Designing an antibody against a TerB family tellurite resistance protein

A surface that mixes charged side chains with hydrophobic ones poses a chemical problem: a binder has to cover the nonpolar groups without stripping water from charges that it cannot pair. The site considered here, on a TerB family tellurite resistance protein from Bacteroidales, was such a surface, and the binder was an antibody Fv. All structures and effects on binding described here were computed predictions, not measurements.

Target sequence: MSLSTKERLAILHTLIIIANADGRRGSLENRLLSEIASKALSFSLNDFLGGIVKEAILMKEEEVQTLISNLDFQKKLMIHKLLVEMAIVDEVINEMELNALHYMVKMYNLPPLV

Starting design: VH: QVQLVQSGAEVKKPGSSVKVSCKASGGTSSKRAISWVRQAPGQGLEWMGWIFLNNGFTNYAQKFQGRVIITADESSNTAYMELNSLKSEDTAVYYCAKAKRRRLSGGEDTSDRALDIWGQGTMVTVSS VL: DIVLTQTPLSLPVSLGDQASISCRSSQSLPEFFGITYLHWYLQKPGQSPKLLIYKVSDRASGVPDRFSGSGSGTDFTLKISRVEAEDLGVYFCSQTGWAMTYTFGAGTKLELK

Structure prediction before any mutation:
Amino acid sequence: MSLSTKERLAILHTLIIIANADGRRGSLENRLLSEIASKALSFSLNDFLGGIVKEAILMKEEEVQTLISNLDFQKKLMIHKLLVEMAIVDEVINEMELNALHYMVKMYNLPPLV
Amino acid sequence: QVQLVQSGAEVKKPGSSVKVSCKASGGTSSKRAISWVRQAPGQGLEWMGWIFLNNGFTNYAQKFQGRVIITADESSNTAYMELNSLKSEDTAVYYCAKAKRRRLSGGEDTSDRALDIWGQGTMVTVSS
Amino acid sequence: DIVLTQTPLSLPVSLGDQASISCRSSQSLPEFFGITYLHWYLQKPGQSPKLLIYKVSDRASGVPDRFSGSGSGTDFTLKISRVEAEDLGVYFCSQTGWAMTYTFGAGTKLELK
Repeated sequence: MSLSTKERLAILHTLIIIANADGRRGSLENRLLSEIASKALSFSLNDFLGGIVKEAILMKEEEVQTLISNLDFQKKLMIHKLLVEMAIVDEVINEMELNALHYMVKMYNLPPLV
Repeated sequence: QVQLVQSGAEVKKPGSSVKVSCKASGGTSSKRAISWVRQAPGQGLEWMGWIFLNNGFTNYAQKFQGRVIITADESSNTAYMELNSLKSEDTAVYYCAKAKRRRLSGGEDTSDRALDIWGQGTMVTVSS
Repeated sequence: DIVLTQTPLSLPVSLGDQASISCRSSQSLPEFFGITYLHWYLQKPGQSPKLLIYKVSDRASGVPDRFSGSGSGTDFTLKISRVEAEDLGVYFCSQTGWAMTYTFGAGTKLELK
């Protein structure tokens, strides 16, 4: 799937929010975030050294919402699957992660999982 | 240590519904998902969906979307699978299953997502 | 959608034989942390499936070392170095995908000649 750099940063932003939903990041969440950023979002090591994580964090929620809401069905479905994967990385999901996930599904108009 | 005990066999007519229960007992936490998997006679295994008992969060296989409803009662550690609008091809053994949590020595858990723990199965027969 | 194709569907053996079962996926399986979530189950007649191998090559507790799993990408193999009577039954490969979805192969029946 083809994604612009801004779209990739917006997706990374949402994953970081899920990873931090309960105010802590475990090593599994950090490793999964890095795996998704490189393999699904095609960010390089140079991008990481250039500060893409900070750039993603600093994106305004209004911009993230616009970018993701305008994506096609297949891209939105991929995002929904990635968010769930982040939330259940250790095969459990807590209330804060679930609440964040529900918020994002509504905010970004994500389709149901299939 | 953890056991999954399912409700008994059922015989149903086409067009009706069935609700199978799966009670988790033994072990410590029931926060991991419980999956439902069915097997028609002489056939392979089909994943239907999962639920987290602690909050009711579900995911369904596309084939069953709209016909299956998976629910939970956290106070009794019980998951339920309801299949609606039954047809003869829904005749199958219905299993619940879950993964076992594994810890690395160093304290960090690794997820293997393999279904270690299986209920005994519930035969559902759909016939006139 | 990922499809797992097992070959053969039926594998007649004599006790003591080496057995090999193939599982081929329609596309490369997702990896997380360098881990491929490809598993193997044995189902004996009248019983629930039992986990044998998880994450391609790791044996579940109590599984004898005559069982080994291997593979990568799209091609995975379960081997039994010396078939014993308790090994007879149907073997399923399975994979866990994104959002903890599960897919199963159609099964391979290991049976006596």

The prefixes H: and L: mark the antibody's heavy and light chains, and target residues carry no prefix. Numbering is sequential along each chain and follows no antibody scheme.

In the starting design, H:Phe52 and H:Phe57 covered a patch that included Val84, Ile88, Ile93 and Leu98, while H:Asn54 and H:Asn55 hydrogen-bonded to the Ile93 backbone. H:Arg32 formed a salt bridge with Glu91, as H:Arg113 did with Glu85. The light chain lay against the helices bearing Leu32 and Glu85.

The first candidate carried H:D112T in CDR-H3, where the aspartate had only grazed Glu91. With this substitution included, the binder was predicted to track the starting design closely, so it was not kept. The threonine found no lasting contact, and H:Arg113 lost its hydrogen bond to the Ile88 backbone. Any relief from removing an acid near Glu91 may have been offset by that loss.

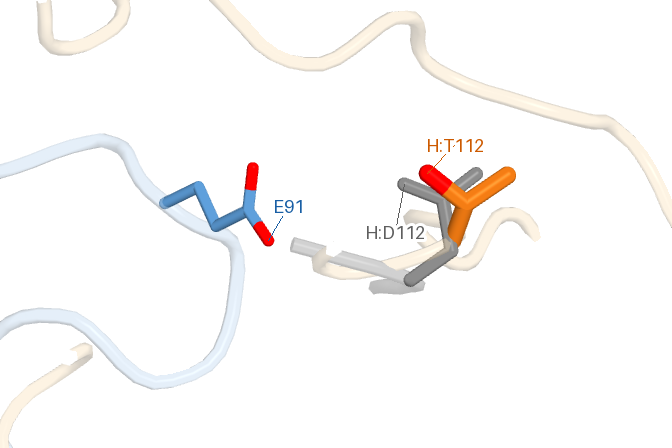
H:D112T is shown beside Glu91, with the old side chain gray, the new one orange and the target blue. Here and below, any dashes link polar atoms that lie close in one sampled model; the text counts only contacts that most of the models share.

The next candidate combined H:K31L in CDR-H1 with L:G34D in CDR-L1. The lysine had rested against Val92, and the glycine had brushed Glu35. In terms of predicted binding, the pair left the binder on par with the starting design, which was retained. The leucine made no stable contact, and the salt bridge from H:Arg32 to Glu91 disappeared, along with some H:Arg113 contacts. The aspartate paired with Lys39 but also approached Glu35, so gains and losses may have cancelled.

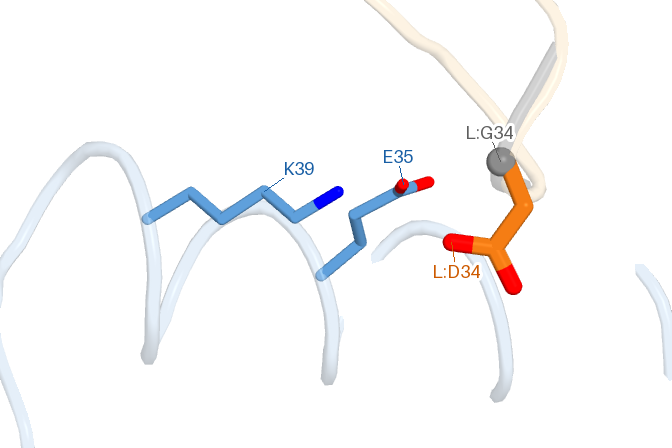
L:G34D is shown with the target's Glu35 and Lys39.

L:F33L in CDR-L1 came together with L:A99V in CDR-L3. The phenylalanine had touched Leu28, Arg31, Leu32 and Val89, while the alanine had touched Val84 and hydrogen-bonded through its backbone to Glu85. The predicted change in binding was a large increase, and both substitutions were carried forward. L:Leu33 kept Arg31 and Leu32, gave up Leu28 and Val89, and gained a backbone hydrogen bond to Glu35. L:Val99 kept the alanine's contacts and also reached Lys81, as did L:Trp98. A smaller residue in one loop and a larger one in the other probably seated the light chain better, although neither could be credited alone.

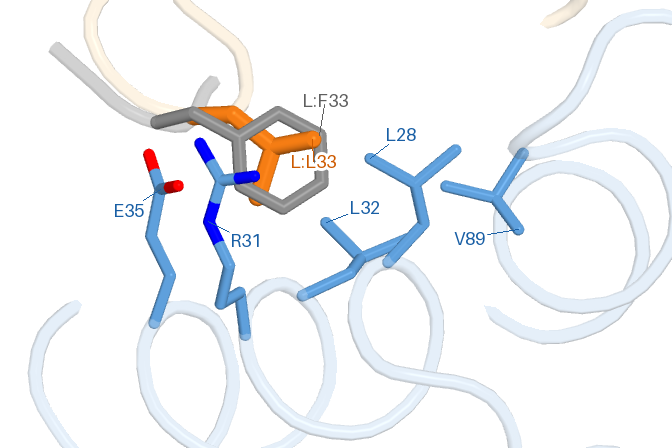
L:F33L is shown among Leu28, Arg31, Leu32, Glu35 and Val89.

On this new background, H:K31R replaced a lysine that now only skimmed Glu91 and Val92. Predicted binding deteriorated relative to the best design so far, and the lysine stayed. The arginine settled against Val92 and H:Arg32 gained a hydrogen bond to the Asp90 backbone, but the backbone of H:Asp112 lost its bond to Glu91. That exchange may have been unfavorable in this setting.

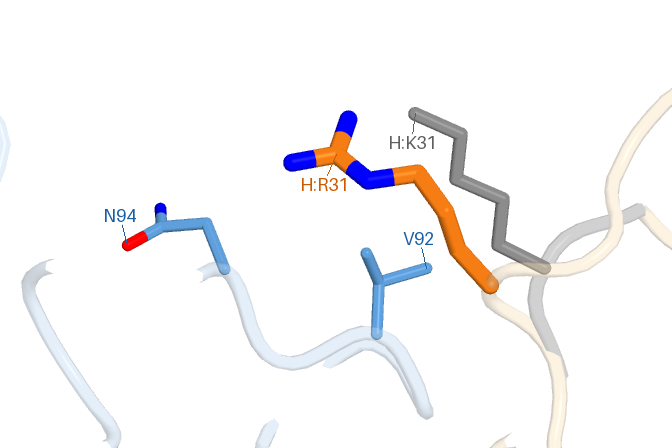
H:K31R is shown with Val92 and Asn94.

L:E31K reversed the charge of a CDR-L1 residue in marginal contact with Glu35. With the lysine included, the binder was expected to outbind the best design so far, and the substitution was adopted. Contact with Glu35 remained marginal, while H:Asp112 no longer crowded the like charge of Glu91 and H:Ser111 lost its hydrogen bond to that residue. Longer-range attraction to an acidic surface was a plausible reason, since no new salt bridge appeared.

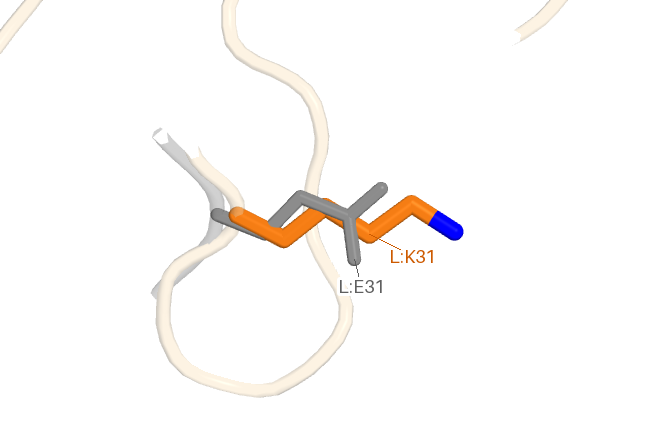
L:E31K is shown with no target residue near enough to draw.

H:K31R then returned alongside L:Y102R in CDR-L3. The lysine had lightly touched Glu91 and Val92, and the tyrosine had had no regular partner on the target. In terms of modelled binding, this candidate was level with the best design so far and was set aside. Neither arginine added a contact, which probably explained the tie.

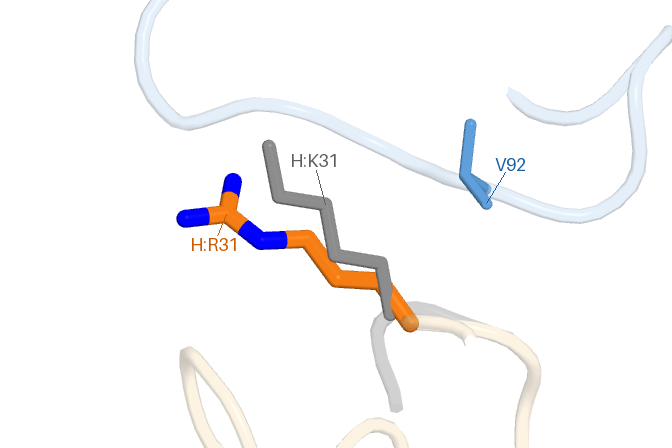
H:K31R, from the pair with L:Y102R, is shown beside Val92.

H:K31R was also tried alone in the design containing L:Lys31, again replacing the lysine at the fringe of Glu91 and Val92. The computed change in binding was essentially none, and the lysine was retained. The arginine stayed just as peripheral, suggesting that its earlier penalty depended on the surrounding design.

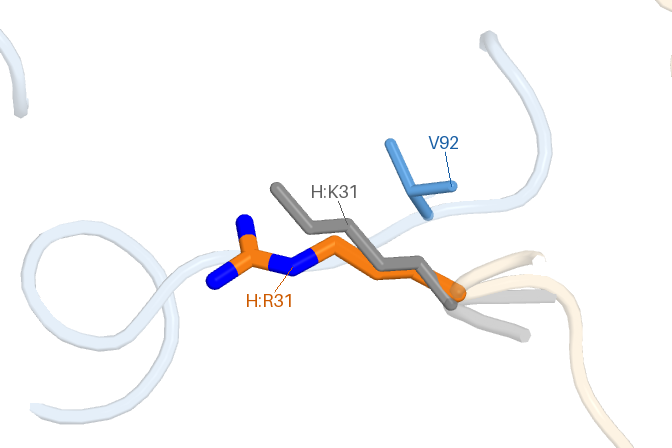
The single substitution H:K31R is shown beside Val92.

L:Y37L replaced a CDR-L1 tyrosine that had no persistent target contact. Predicted binding held steady, and the best design so far was unchanged. The leucine also stayed clear of the target. Elsewhere, H:Ser111 regained its bond to Glu91, H:Asp112 again lay near that acid, and L:Trp98 lost contact with Glu85, shifts that apparently had little net effect.

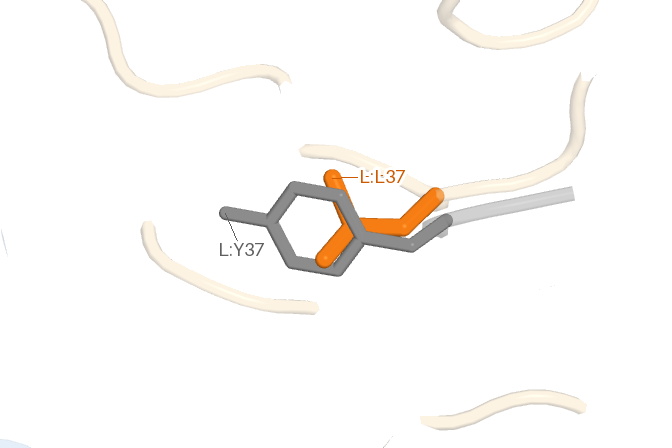
L:Y37L is shown with no target residue in drawing range.

H:A99P put proline in CDR-H3, where the alanine had just reached Glu91. With proline included, the binder was predicted to underperform the best design so far, and it was dropped. The contacts were unchanged and did not explain the result, though proline's rigid ring and missing amide hydrogen might have strained the loop.

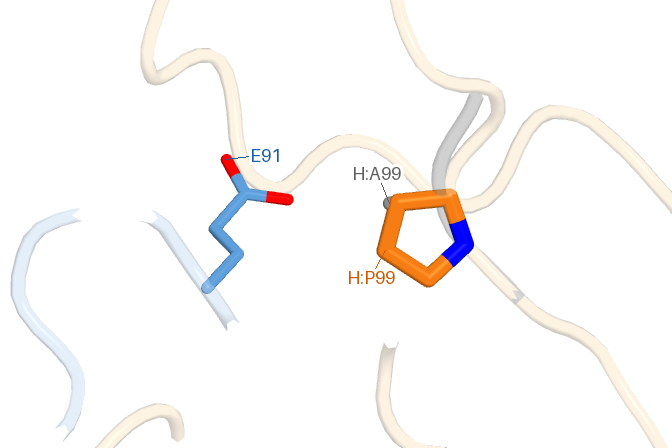
H:A99P is shown with Glu91.

L:G34R revisited the glycine that brushed Glu35. In terms of binding the target, arginine was predicted to match the best design so far, so the glycine remained. The arginine formed no salt bridge and only brushed Glu35 in turn. Positive charge in this neighborhood was evidently not enough by itself.

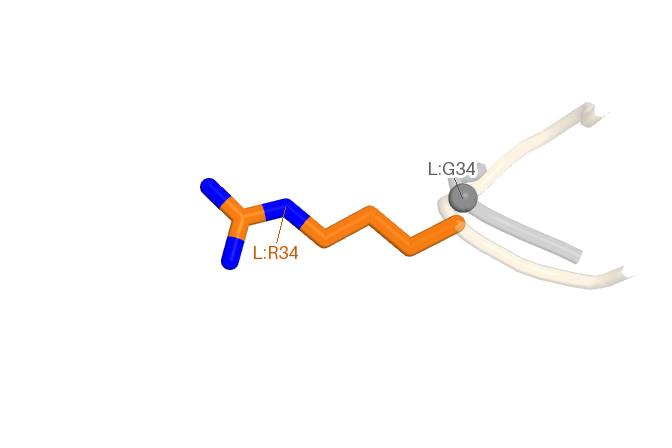
L:G34R is shown without target residues, none being close enough.

Another candidate joined H:K31R to H:D109L in CDR-H3. The lysine had skimmed Glu91 and Val92, and the aspartate had sat near the like charge of Asp90. The predicted change in binding was a decrease, and neither substitution was kept. The arginine leaned on Val92, while the leucine made only glancing contact with Leu28. Removing an apparent repulsion may have left a nonpolar group poorly buried, but the pair did not separate the two effects.

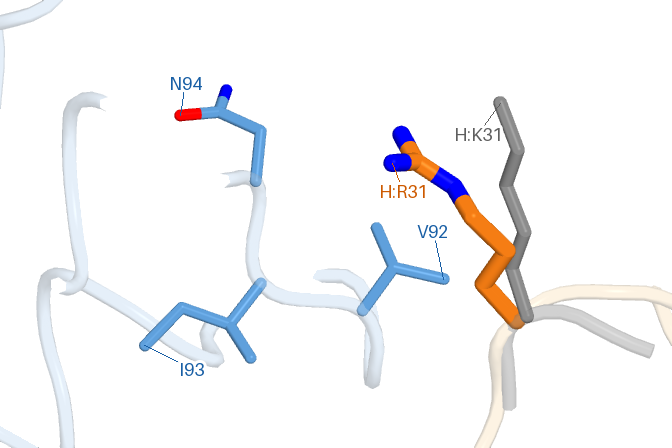
H:K31R is shown with Val92, Ile93 and Asn94.

L:V99K replaced the valine that lay against Lys81 and Val84 and bonded through its backbone to Glu85. Predicted binding deteriorated sharply against the best design so far, and the valine stayed. No reliable pose emerged, so new contacts could not be read. A long, charged side chain beside Lys81 plausibly fitted poorly where alanine and valine had both been accommodated.

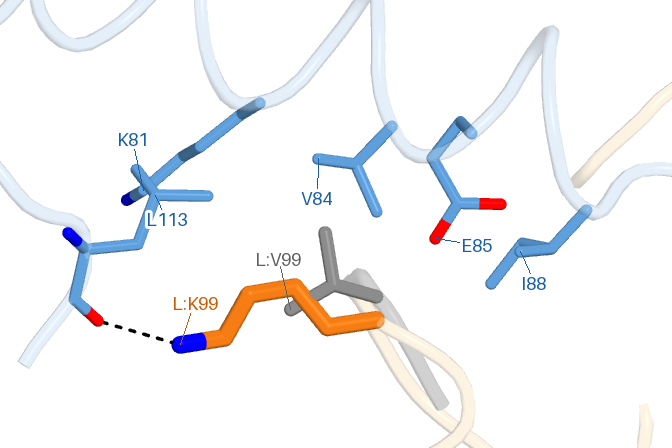
L:V99K is shown with Lys81, Val84, Glu85, Ile88 and Leu113.

H:R113L in CDR-H3 was paired with L:L33Q. The arginine had formed a salt bridge with Glu85 and held Glu91 by packing and a backbone hydrogen bond, while the leucine had engaged Arg31, Leu32 and Glu35. With both included, the binder was expected to fall far below the best design so far, and the pair was discarded. The modelled arrangement was too uncertain to assign contacts. Losing the charge pair, making a packing residue polar, or both could have been responsible.

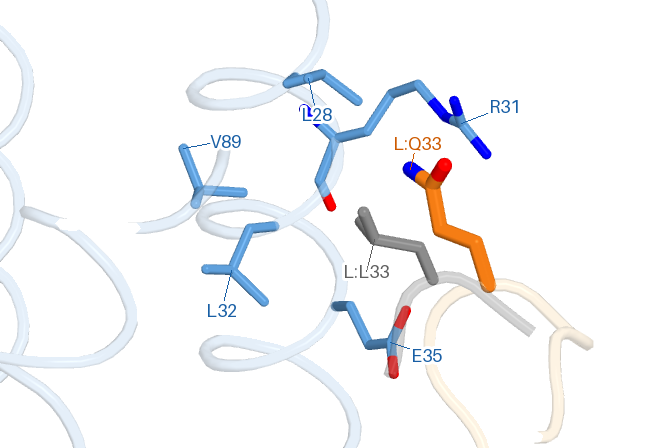
L:L33Q is laid onto the earlier design's pose, with Leu28, Arg31, Leu32, Glu35 and Val89.

H:K31R was next combined with L:P30D in CDR-L1. The lysine had bordered Glu91 and Val92, and the proline had made no consistent target contact. In terms of computed binding, the candidate was on par with the best design so far and was not adopted. Both new residues stayed as uninvolved as the old ones, which likely accounted for the result.

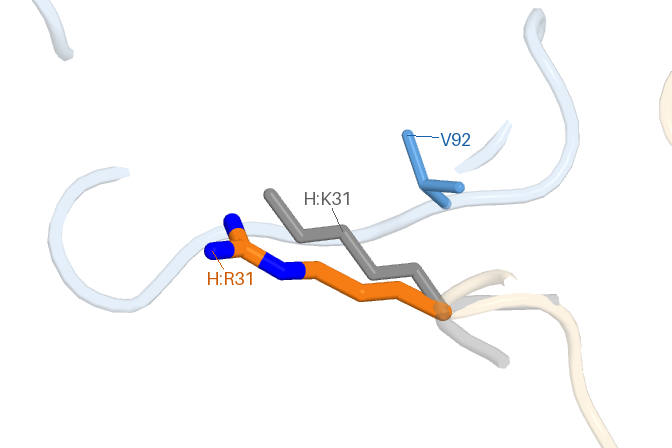
H:K31R, from the pair with L:P30D, is shown beside Val92.

H:D109I changed only the aspartate near Asp90. The expected change in binding was a decrease relative to the best design so far, so the aspartate was kept. Like leucine before it, isoleucine scarcely reached Leu28, although H:Ser111 regained its hydrogen bond to Glu91. The contacts gave no clear cause, but both variants were consistent with a loop position that preferred a polar side chain.

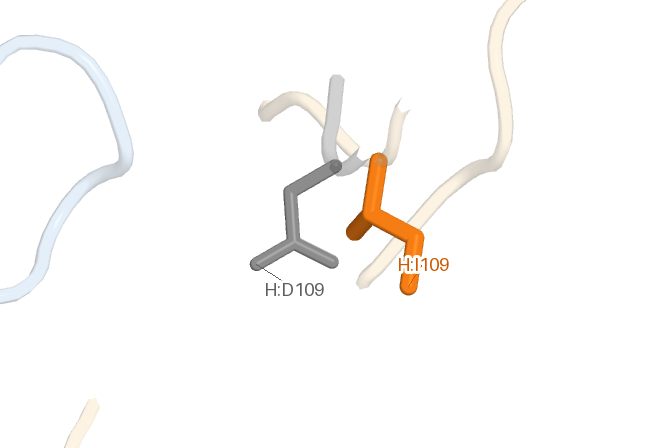
H:D109I is shown with no target residue close enough to include.

H:R32M replaced the CDR-H1 arginine that lay against Glu91, formed a salt bridge with it and hydrogen-bonded to the Asp90 backbone. Predicted binding deteriorated greatly versus the best design so far, and the arginine was retained. Methionine made no lasting contact, and CDR-H3 lost hydrogen bonds to Val89 and Glu91, despite new contacts from H:Ala33 and H:Glu108. The arginine's charged, hydrogen-donating tip probably secured this acidic target loop for CDR-H3 as well.

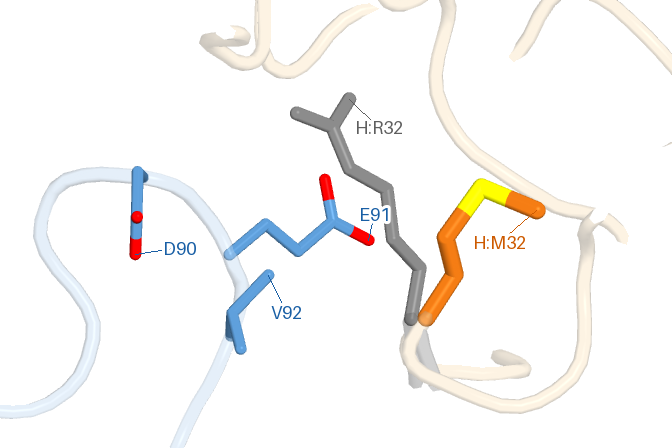
H:R32M is shown with Asp90, Glu91 and Val92.

The best design overall carried L:E31K, L:F33L and L:A99V, with the heavy chain unchanged. It was predicted to bind far better than the starting design, and its interface was modelled with confidence.

Final design: VH: QVQLVQSGAEVKKPGSSVKVSCKASGGTSSKRAISWVRQAPGQGLEWMGWIFLNNGFTNYAQKFQGRVIITADESSNTAYMELNSLKSEDTAVYYCAKAKRRRLSGGEDTSDRALDIWGQGTMVTVSS VL: DIVLTQTPLSLPVSLGDQASISCRSSQSLPKFLGITYLHWYLQKPGQSPKLLIYKVSDRASGVPDRFSGSGSGTDFTLKISRVEAEDLGVYFCSQTGWVMTYTFGAGTKLELK

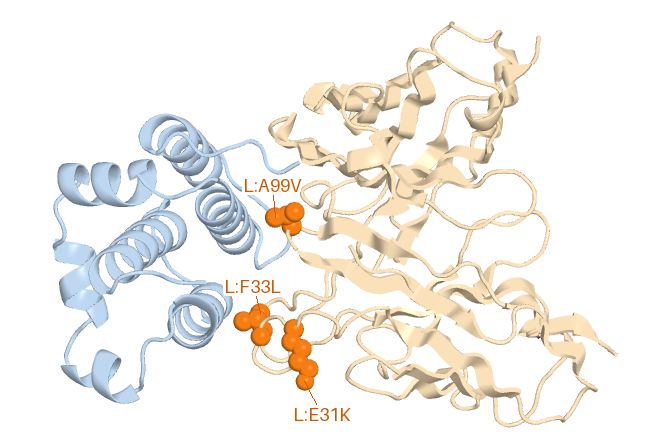
The whole final complex is shown with the target pale blue, the binder pale orange and the side chains that differ from the start as orange spheres.

Taken together, the predictions favored arginines placed directly against the target's acids: H:Arg32 at Glu91 and H:Arg113 at Glu85, though the latter was changed only as part of a pair. Aromatic H:Phe52 and H:Phe57 covered the hydrophobic patch, H:Asn54 and H:Asn55 bonded to the Ile93 backbone, and L:Trp98 lay along Lys81, Leu82 and Glu85, but none of these was varied. In the light chain, the predictions favored leucine at L:33 together with valine at L:99, and lysine over glutamate at L:31. They argued against methionine at H:32, lysine at L:99, proline at H:99 and branched hydrophobic residues at H:109. Extra arginines at the periphery, with no partner on the target to pair their charge, brought no predicted gain.